Student: The target is a bacterial JAB1/MPN/MOV34 metalloenzyme domain-containing protein.

Target sequence: MSIAISRLIEAQFLAHAKTCYPHECCGFIAGTQADTTLSKASYYLPCHNTLVEKTRRFLIDPLQYQSAEDRADEEGLAIISIVHSHPDHSHDPSEFDRTHAWPGLSYIIISILEGQVNSYRSWQLREDHSQFDAEDILMEDGG

Starting binder: DEELIEKLAIFFMYFRYEVLKAIKSIKNKKVRKALKEILRKYTPKIADLFERVDNAKELGEELKELLKEMFKEMIEVLKKN

Co-folded model of the target and the binder:
Amino acid sequence: MSIAISRLIEAQFLAHAKTCYPHECCGFIAGTQADTTLSKASYYLPCHNTLVEKTRRFLIDPLQYQSAEDRADEEGLAIISIVHSHPDHSHDPSEFDRTHAWPGLSYIIISILEGQVNSYRSWQLREDHSQFDAEDILMEDGG
Amino acid sequence: DEELIEKLAIFFMYFRYEVLKAIKSIKNKKVRKALKEILRKYTPKIADLFERVDNAKELGEELKELLKEMFKEMIEVLKKN
């Protein structure tokens, strides 16, 4: 399993995570699934995660998610990834992450330690929801 | 109760994800558009339910009724096309 992302998209979600620190960031990646083993990112869309008290029962605000899906669909794309950050924690999925995710998406988790990017990794939830498996990130360079 | 409500919310989001995938596989453009509009119509109704209701049993019953209404509308689209 792999997700291909550009340096531009990487820079965007890392900057977003830093800007949201010490709060969690949330965003979406729209793109294509070439097959069951490879997704290709087209763009990053930040969401308003830190203002979701009215939607705390959802990991992702369902209305923001629907809006992102509508935009992606109109462009011939789909939402392929959910991005969020762990302020002052590792890039490993938490039990909360596991119980609030579903299979079929790449979950990129960004570790921000003391306001600086520490690391990030992509994960996919198993079909039985038992655990996340690490997913390779393929960096697409301009040449 | 709060744990059960959160599980229902995750179920709804996954269910919605799978329904959209199924809709996108339909070759008839008119049918795809009509079904997407129905899904779009019910998403805010269900999201509002999760914000208003604090009892897991009541929420489960109301969610079931909204999903039945949504599927009834989708079936009518399929019957007409």

Tutor: Every structure and binding outcome here is a computed prediction, not a measurement.

Student: Where does the binder's E2Y/R16Q variant land relative to the starting design, our first reference?

Tutor: Far below it, with no reliable binding pose predicted. In the reference, binder E2 and R16 form salt bridges with target R57 and E69, and R16 also hydrogen-bonds to target Q66. Both charges disappear together, so either loss could be responsible.

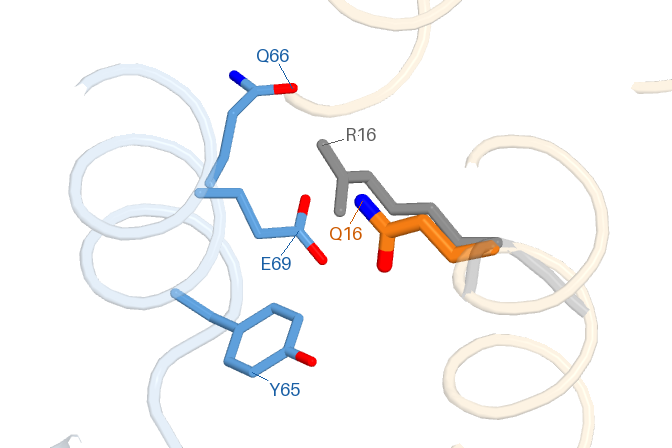
R16Q is overlaid on the reference pose near target Y65, Q66 and E69, with the old side chain gray, the new one orange and target residues blue. The close-ups each come from a single predicted structure, whose polar contacts are dashed; the text follows the consensus of the predictions, so the two can differ.

Student: Does R40Y/F50L improve binding?

Tutor: Yes, in the prediction, and this candidate becomes the reference. Binder Y40 trades arginine's salt bridge with target D70 for packing along Q66, E69 and D70, with hydrogen bonds to the first two. Binder L50 keeps phenylalanine's contacts with target R57 and F58. Tyrosine's broad ring may suit that target helix, but neither mutation is tested alone.

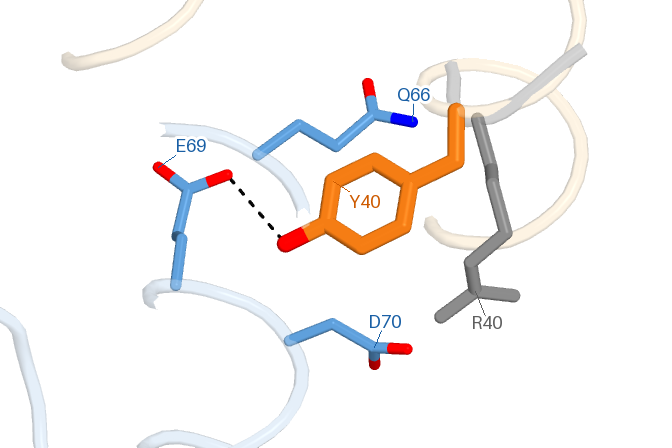
R40Y is shown with target Q66, E69 and D70.

Student: Gain, loss or no change from I10A?

Tutor: A predicted gain, which we carry forward. Alanine touches target H100 just as isoleucine does. Binder A9 and Y14 pick up contacts with target R57 and H129, though some others lapse. The smaller side chain may let the binder's first helix settle more comfortably.

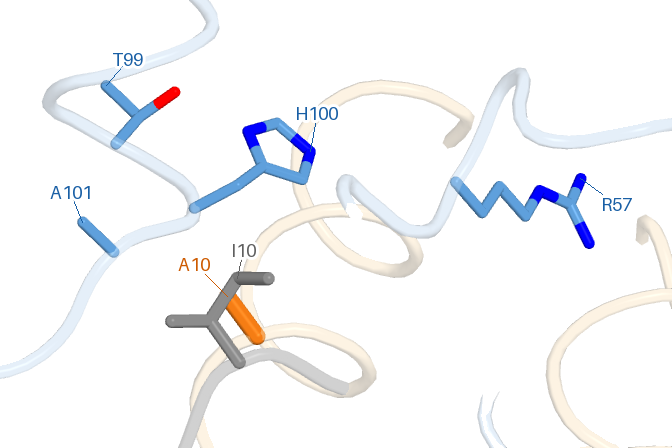
I10A is shown with target R57, T99, H100 and A101.

Student: True or false: with E51H/V53A, the candidate no longer binds as well as the reference.

Tutor: False; it is predicted to bind about as well, and the reference stays. Both positions keep backbone hydrogen bonds to target R57, which need no particular side chain and may explain the tolerance. Binder position 51 loses target R56 and F58, and binder D54 loses its salt bridges, at little apparent net cost.

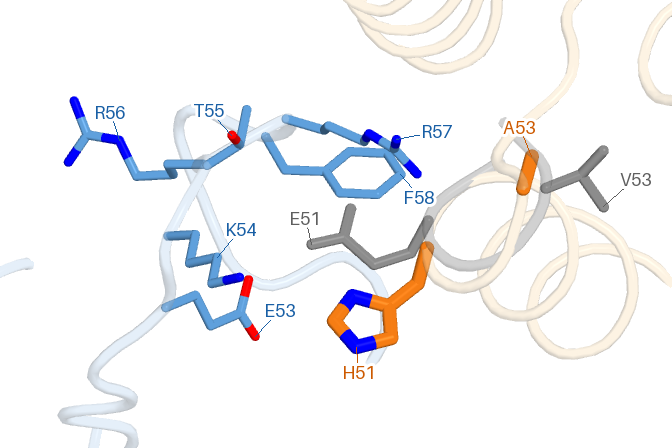
E51H/V53A is shown beside the target stretch from E53 to F58.

Student: Is K24E/E51D a gain-of-affinity change?

Tutor: No, predicted affinity drops sharply. Binder K24 pairs with target D73, whereas glutamate puts two negative charges together. The shorter binder D51 loses glutamate's hold on target R56, R57 and F58. Either mutation could hurt, and neither is kept.

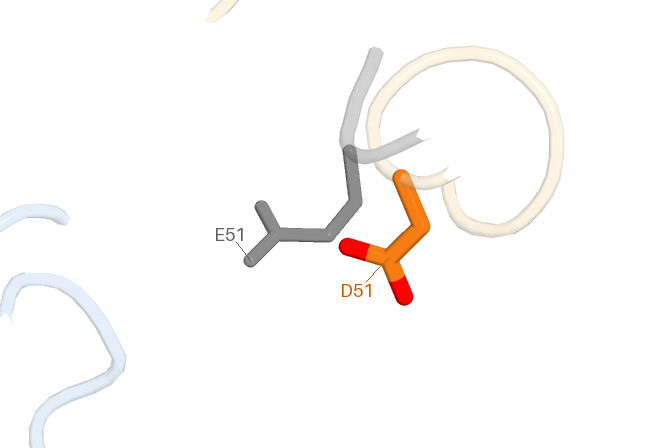
E51D is shown with the old binder overlaid on the new pose and no target residue near enough to draw.

Student: Where does P44E land relative to the reference?

Tutor: Far below it in the prediction. Binder P44, in the second helix, rests against target L63, while glutamate only grazes L63 and Q66. First-helix contacts with target R57 and F58 also drop away. A compact nonpolar ring probably suits that leucine better than a flexible, charged chain.

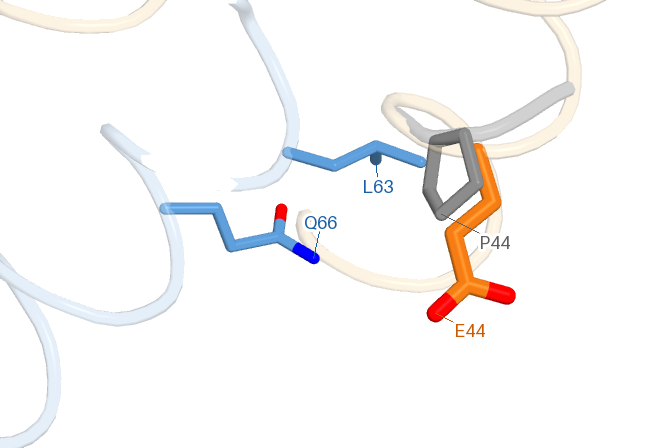
P44E is shown with target L63 and Q66.

Student: Does E2M/A10Q improve binding?

Tutor: No, predicted binding is much worse. Binder M2 touches target R57 but cannot retain glutamate's salt bridge. Binder Q10 still meets target H100 and adds a hydrogen bond to the A101 backbone, while binder Y14 loses target H129. The missing charge or the added bulk may outweigh the new bond.

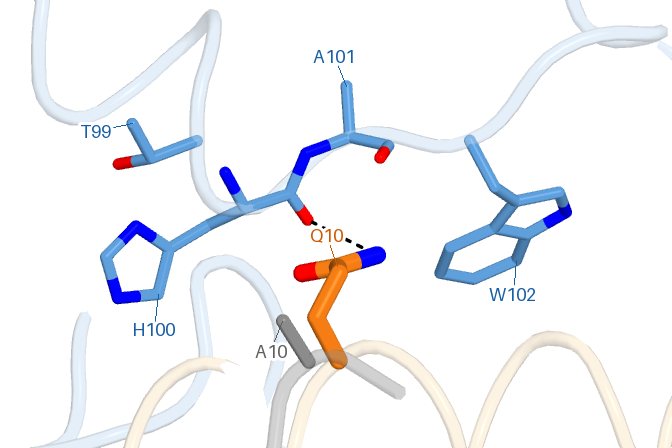
A10Q is shown with target T99, H100, A101 and W102.

Student: Gain, loss or no change from T43I?

Tutor: A large predicted loss, and the candidate cannot be placed reliably. Binder T43 both packs against and hydrogen-bonds to target Q66. Isoleucine is larger and has no hydroxyl, so it probably forfeits that bond and may crowd the glutamine.

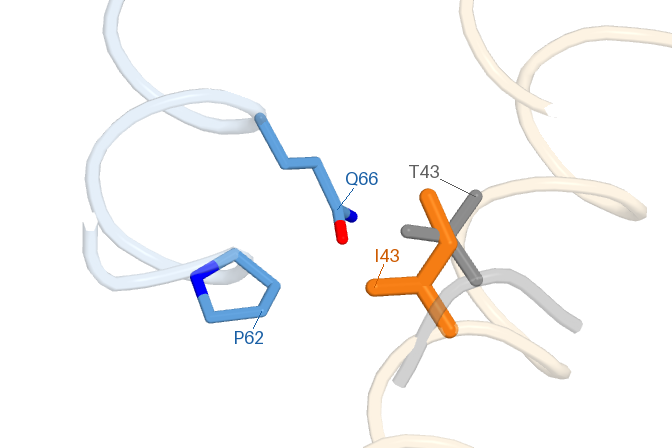
T43I is shown with target P62 and Q66.

Student: True or false: A9V/M13D binds less well than the reference.

Tutor: True, by a wide predicted margin, with no trustworthy pose. Binder M13 nestles among target F58, P62, Y65 and W102, and binder A9 lies against target R57 and F58. Burying aspartate in that hydrophobic patch is probably costly, although valine's extra bulk could contribute.

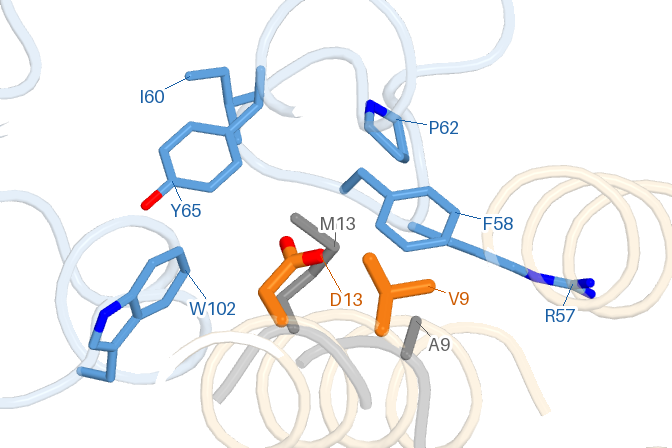
A9V/M13D is overlaid on the reference pose near target R57, F58, P62, Y65 and W102.

Student: Does R16W/K36L bring a gain in affinity?

Tutor: No, expected affinity falls steeply and the pose is uncertain. In the reference, binder R16 pairs with target E69, and binder K36 with target D70 and D73. Hydrophobic replacements cannot make those salt bridges, which plausibly leaves this acidic helix poorly matched.

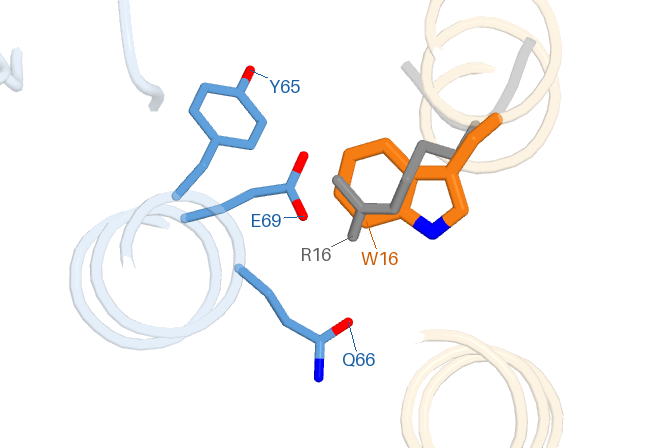
R16W is overlaid on the reference pose near target Y65, Q66 and E69.

Student: Where does A47I land against the reference?

Tutor: Far below it, as modelled. Binder A47 touches target P62, and isoleucine reaches F58 as well. However, binder E6 and A9 lose target R57, and binder M13 loses target Y65. The branched side chain may act as a wedge, gaining a local contact while displacing the other helix.

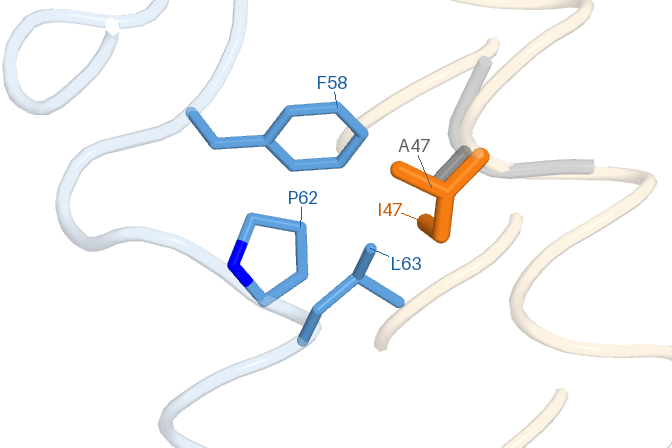
A47I is shown with target F58, P62 and L63.

Student: Does P44H improve binding?

Tutor: No, it makes predicted binding far worse. Histidine keeps proline's contact with target L63, but backbone hydrogen bonds vanish between binder Y40 and target Q66, and between binder E51 and target R56 and R57. Proline may help set how the second helix lies.

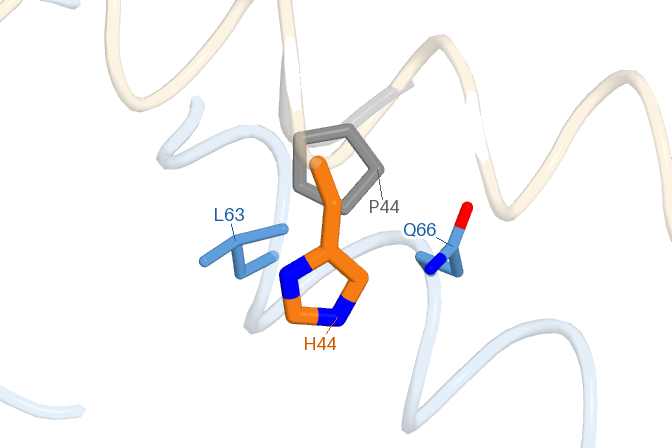
P44H is shown with target L63 and Q66.

Student: Gain, loss or no change from P44R?

Tutor: A predicted loss, though milder than with histidine or glutamate. Arginine also leans on target L63, perhaps through its long hydrocarbon stem. Still, binder Y40 and E51 lose hydrogen bonds to target E69 and R57, so touching the leucine seems insufficient to replace proline.

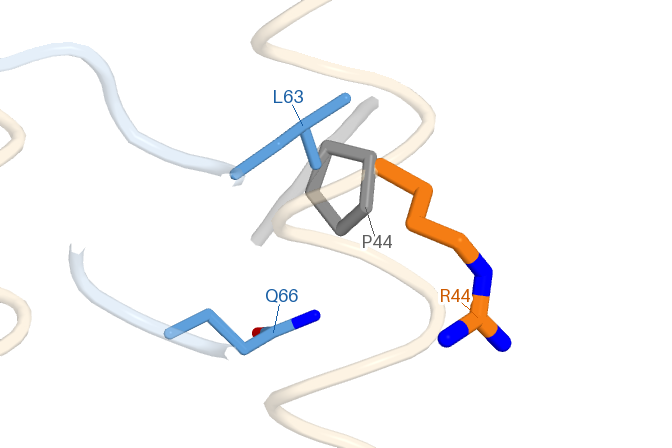
P44R is shown with target L63 and Q66.

Student: True or false: Y14W/Y40H no longer binds as well as the reference.

Tutor: True, it is predicted to bind less well. Binder Y14 spans target W102, P103 and H129, whereas tryptophan meets only W102. Binder H40 touches target Q66 and hydrogen-bonds to D70, but lacks tyrosine's contacts with E69. Both rings reach less of the target, and their effects cannot be separated.

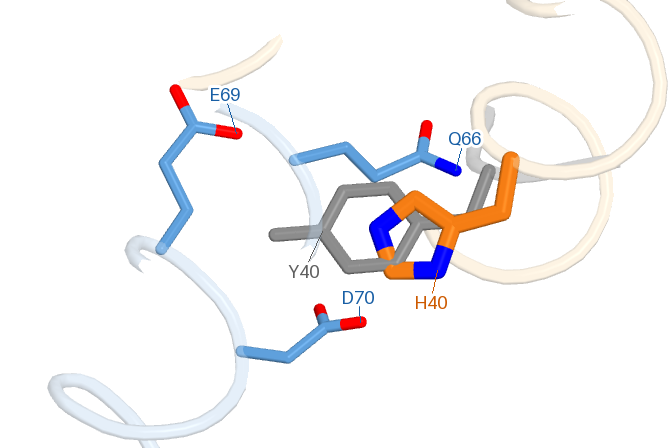
Y40H is shown with target Q66, E69 and D70.

Student: Is K36R a gain-of-affinity mutation?

Tutor: No, computed affinity is far lower, and no dependable pose emerges. Binder K36 bridges target D70 and D73, and arginine retains the positive charge. Its broader tip might fit poorly, but the contacts do not explain so large an effect.

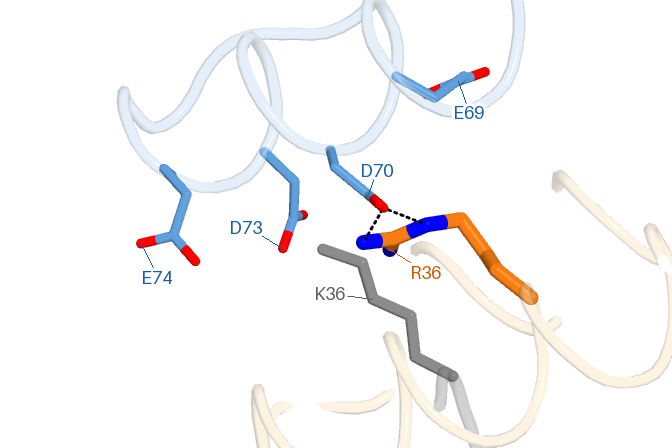
K36R is shown with target E69, D70, D73 and E74.

Student: Where does P44F land relative to the reference?

Tutor: Far below it, without a convincing predicted complex. Phenylalanine is nonpolar, yet it does not stand in for proline against target L63. Together with the other replacements, that suggests proline's size or backbone shape matters beyond hydrophobicity.

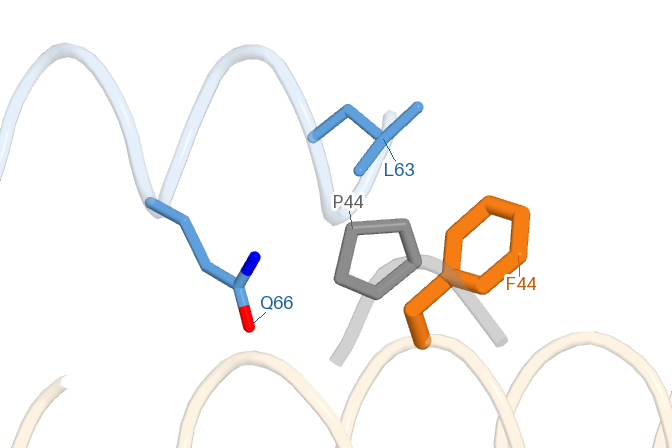
P44F is shown with target L63 and Q66.

Student: Does L20M improve binding?

Tutor: Yes, predicted binding improves, and this candidate becomes the reference. Binder L20, in the first helix, touches target E69, while methionine extends to D73 too. Binder K24 and Y40 gain hydrogen bonds to the backbones of target L77 and D70. The longer, flexible chain probably lies along the acidic helix without disturbing its salt bridges.

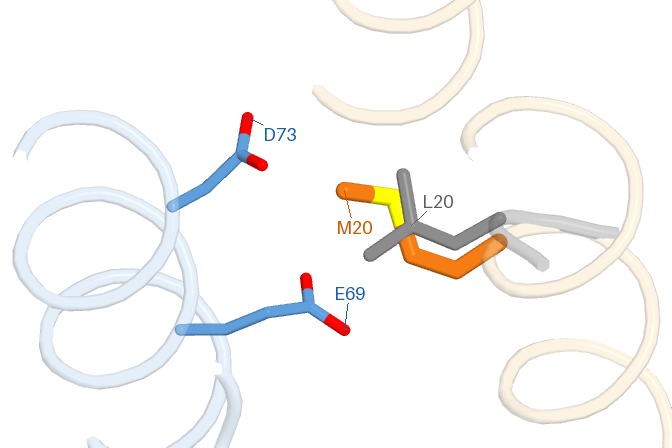
L20M is shown with target E69 and D73.

Student: Gain, loss or no change from M13R?

Tutor: A large predicted loss, so methionine stays. Arginine hydrogen-bonds to the backbones of target R57 and T99 and touches F58, H100 and W102, but abandons P62 and Y65. The binder shifts, and its A9, A10 and Y14 lose packing. As with aspartate, a charge seems ill suited to this hydrophobic patch.

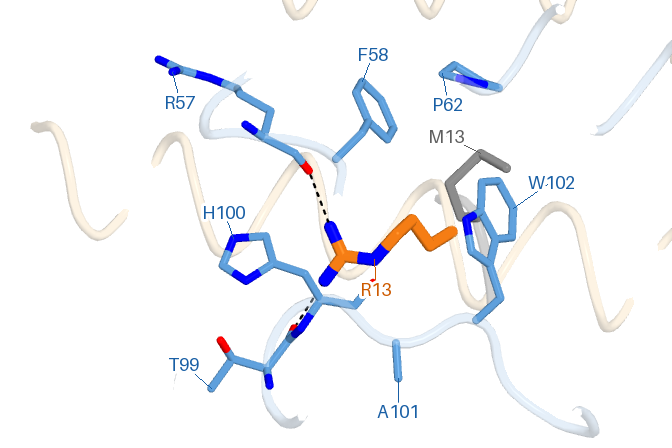
M13R is shown with target R57, F58, P62, T99, H100 and W102.

Student: Which design is best overall?

Tutor: The one carrying I10A/L20M/R40Y/F50L, which has a confidently modelled interface and is predicted to bind far better than the start.

Final sequence: DEELIEKLAAFFMYFRYEVMKAIKSIKNKKVRKALKEILYKYTPKIADLLERVDNAKELGEELKELLKEMFKEMIEVLKKN

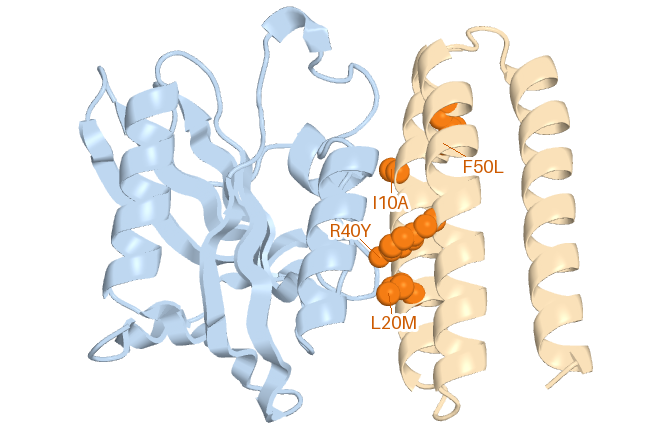
The whole final complex shows the target in pale blue and the binder in pale orange, with side chains that differ from the start as orange spheres.

Student: What does this target want from a binder?

Tutor: The predictions favor a hydrophobic center, with binder M13 among target F58, P62, Y65 and W102, and binder Y14 and the untested Y17 around target W102. Facing target E69, D70 and D73, they favor positive binder residues R16, K24 and K36, alongside packing from M20 and Y40. Binder T43 offers a small polar partner to target Q66, and binder E2 an opposite charge to target R57. Several of these preferences rest on paired mutations, so individual credit is uncertain.

They also favor compact side chains on the binder: alanine at 10 and 47, and proline at 44. They disfavor charge at 13, bulk at those compact positions, an acid facing target D73, and even arginine for lysine at 36. A new local contact seems to offer little when the rest of the interface loosens to accommodate it.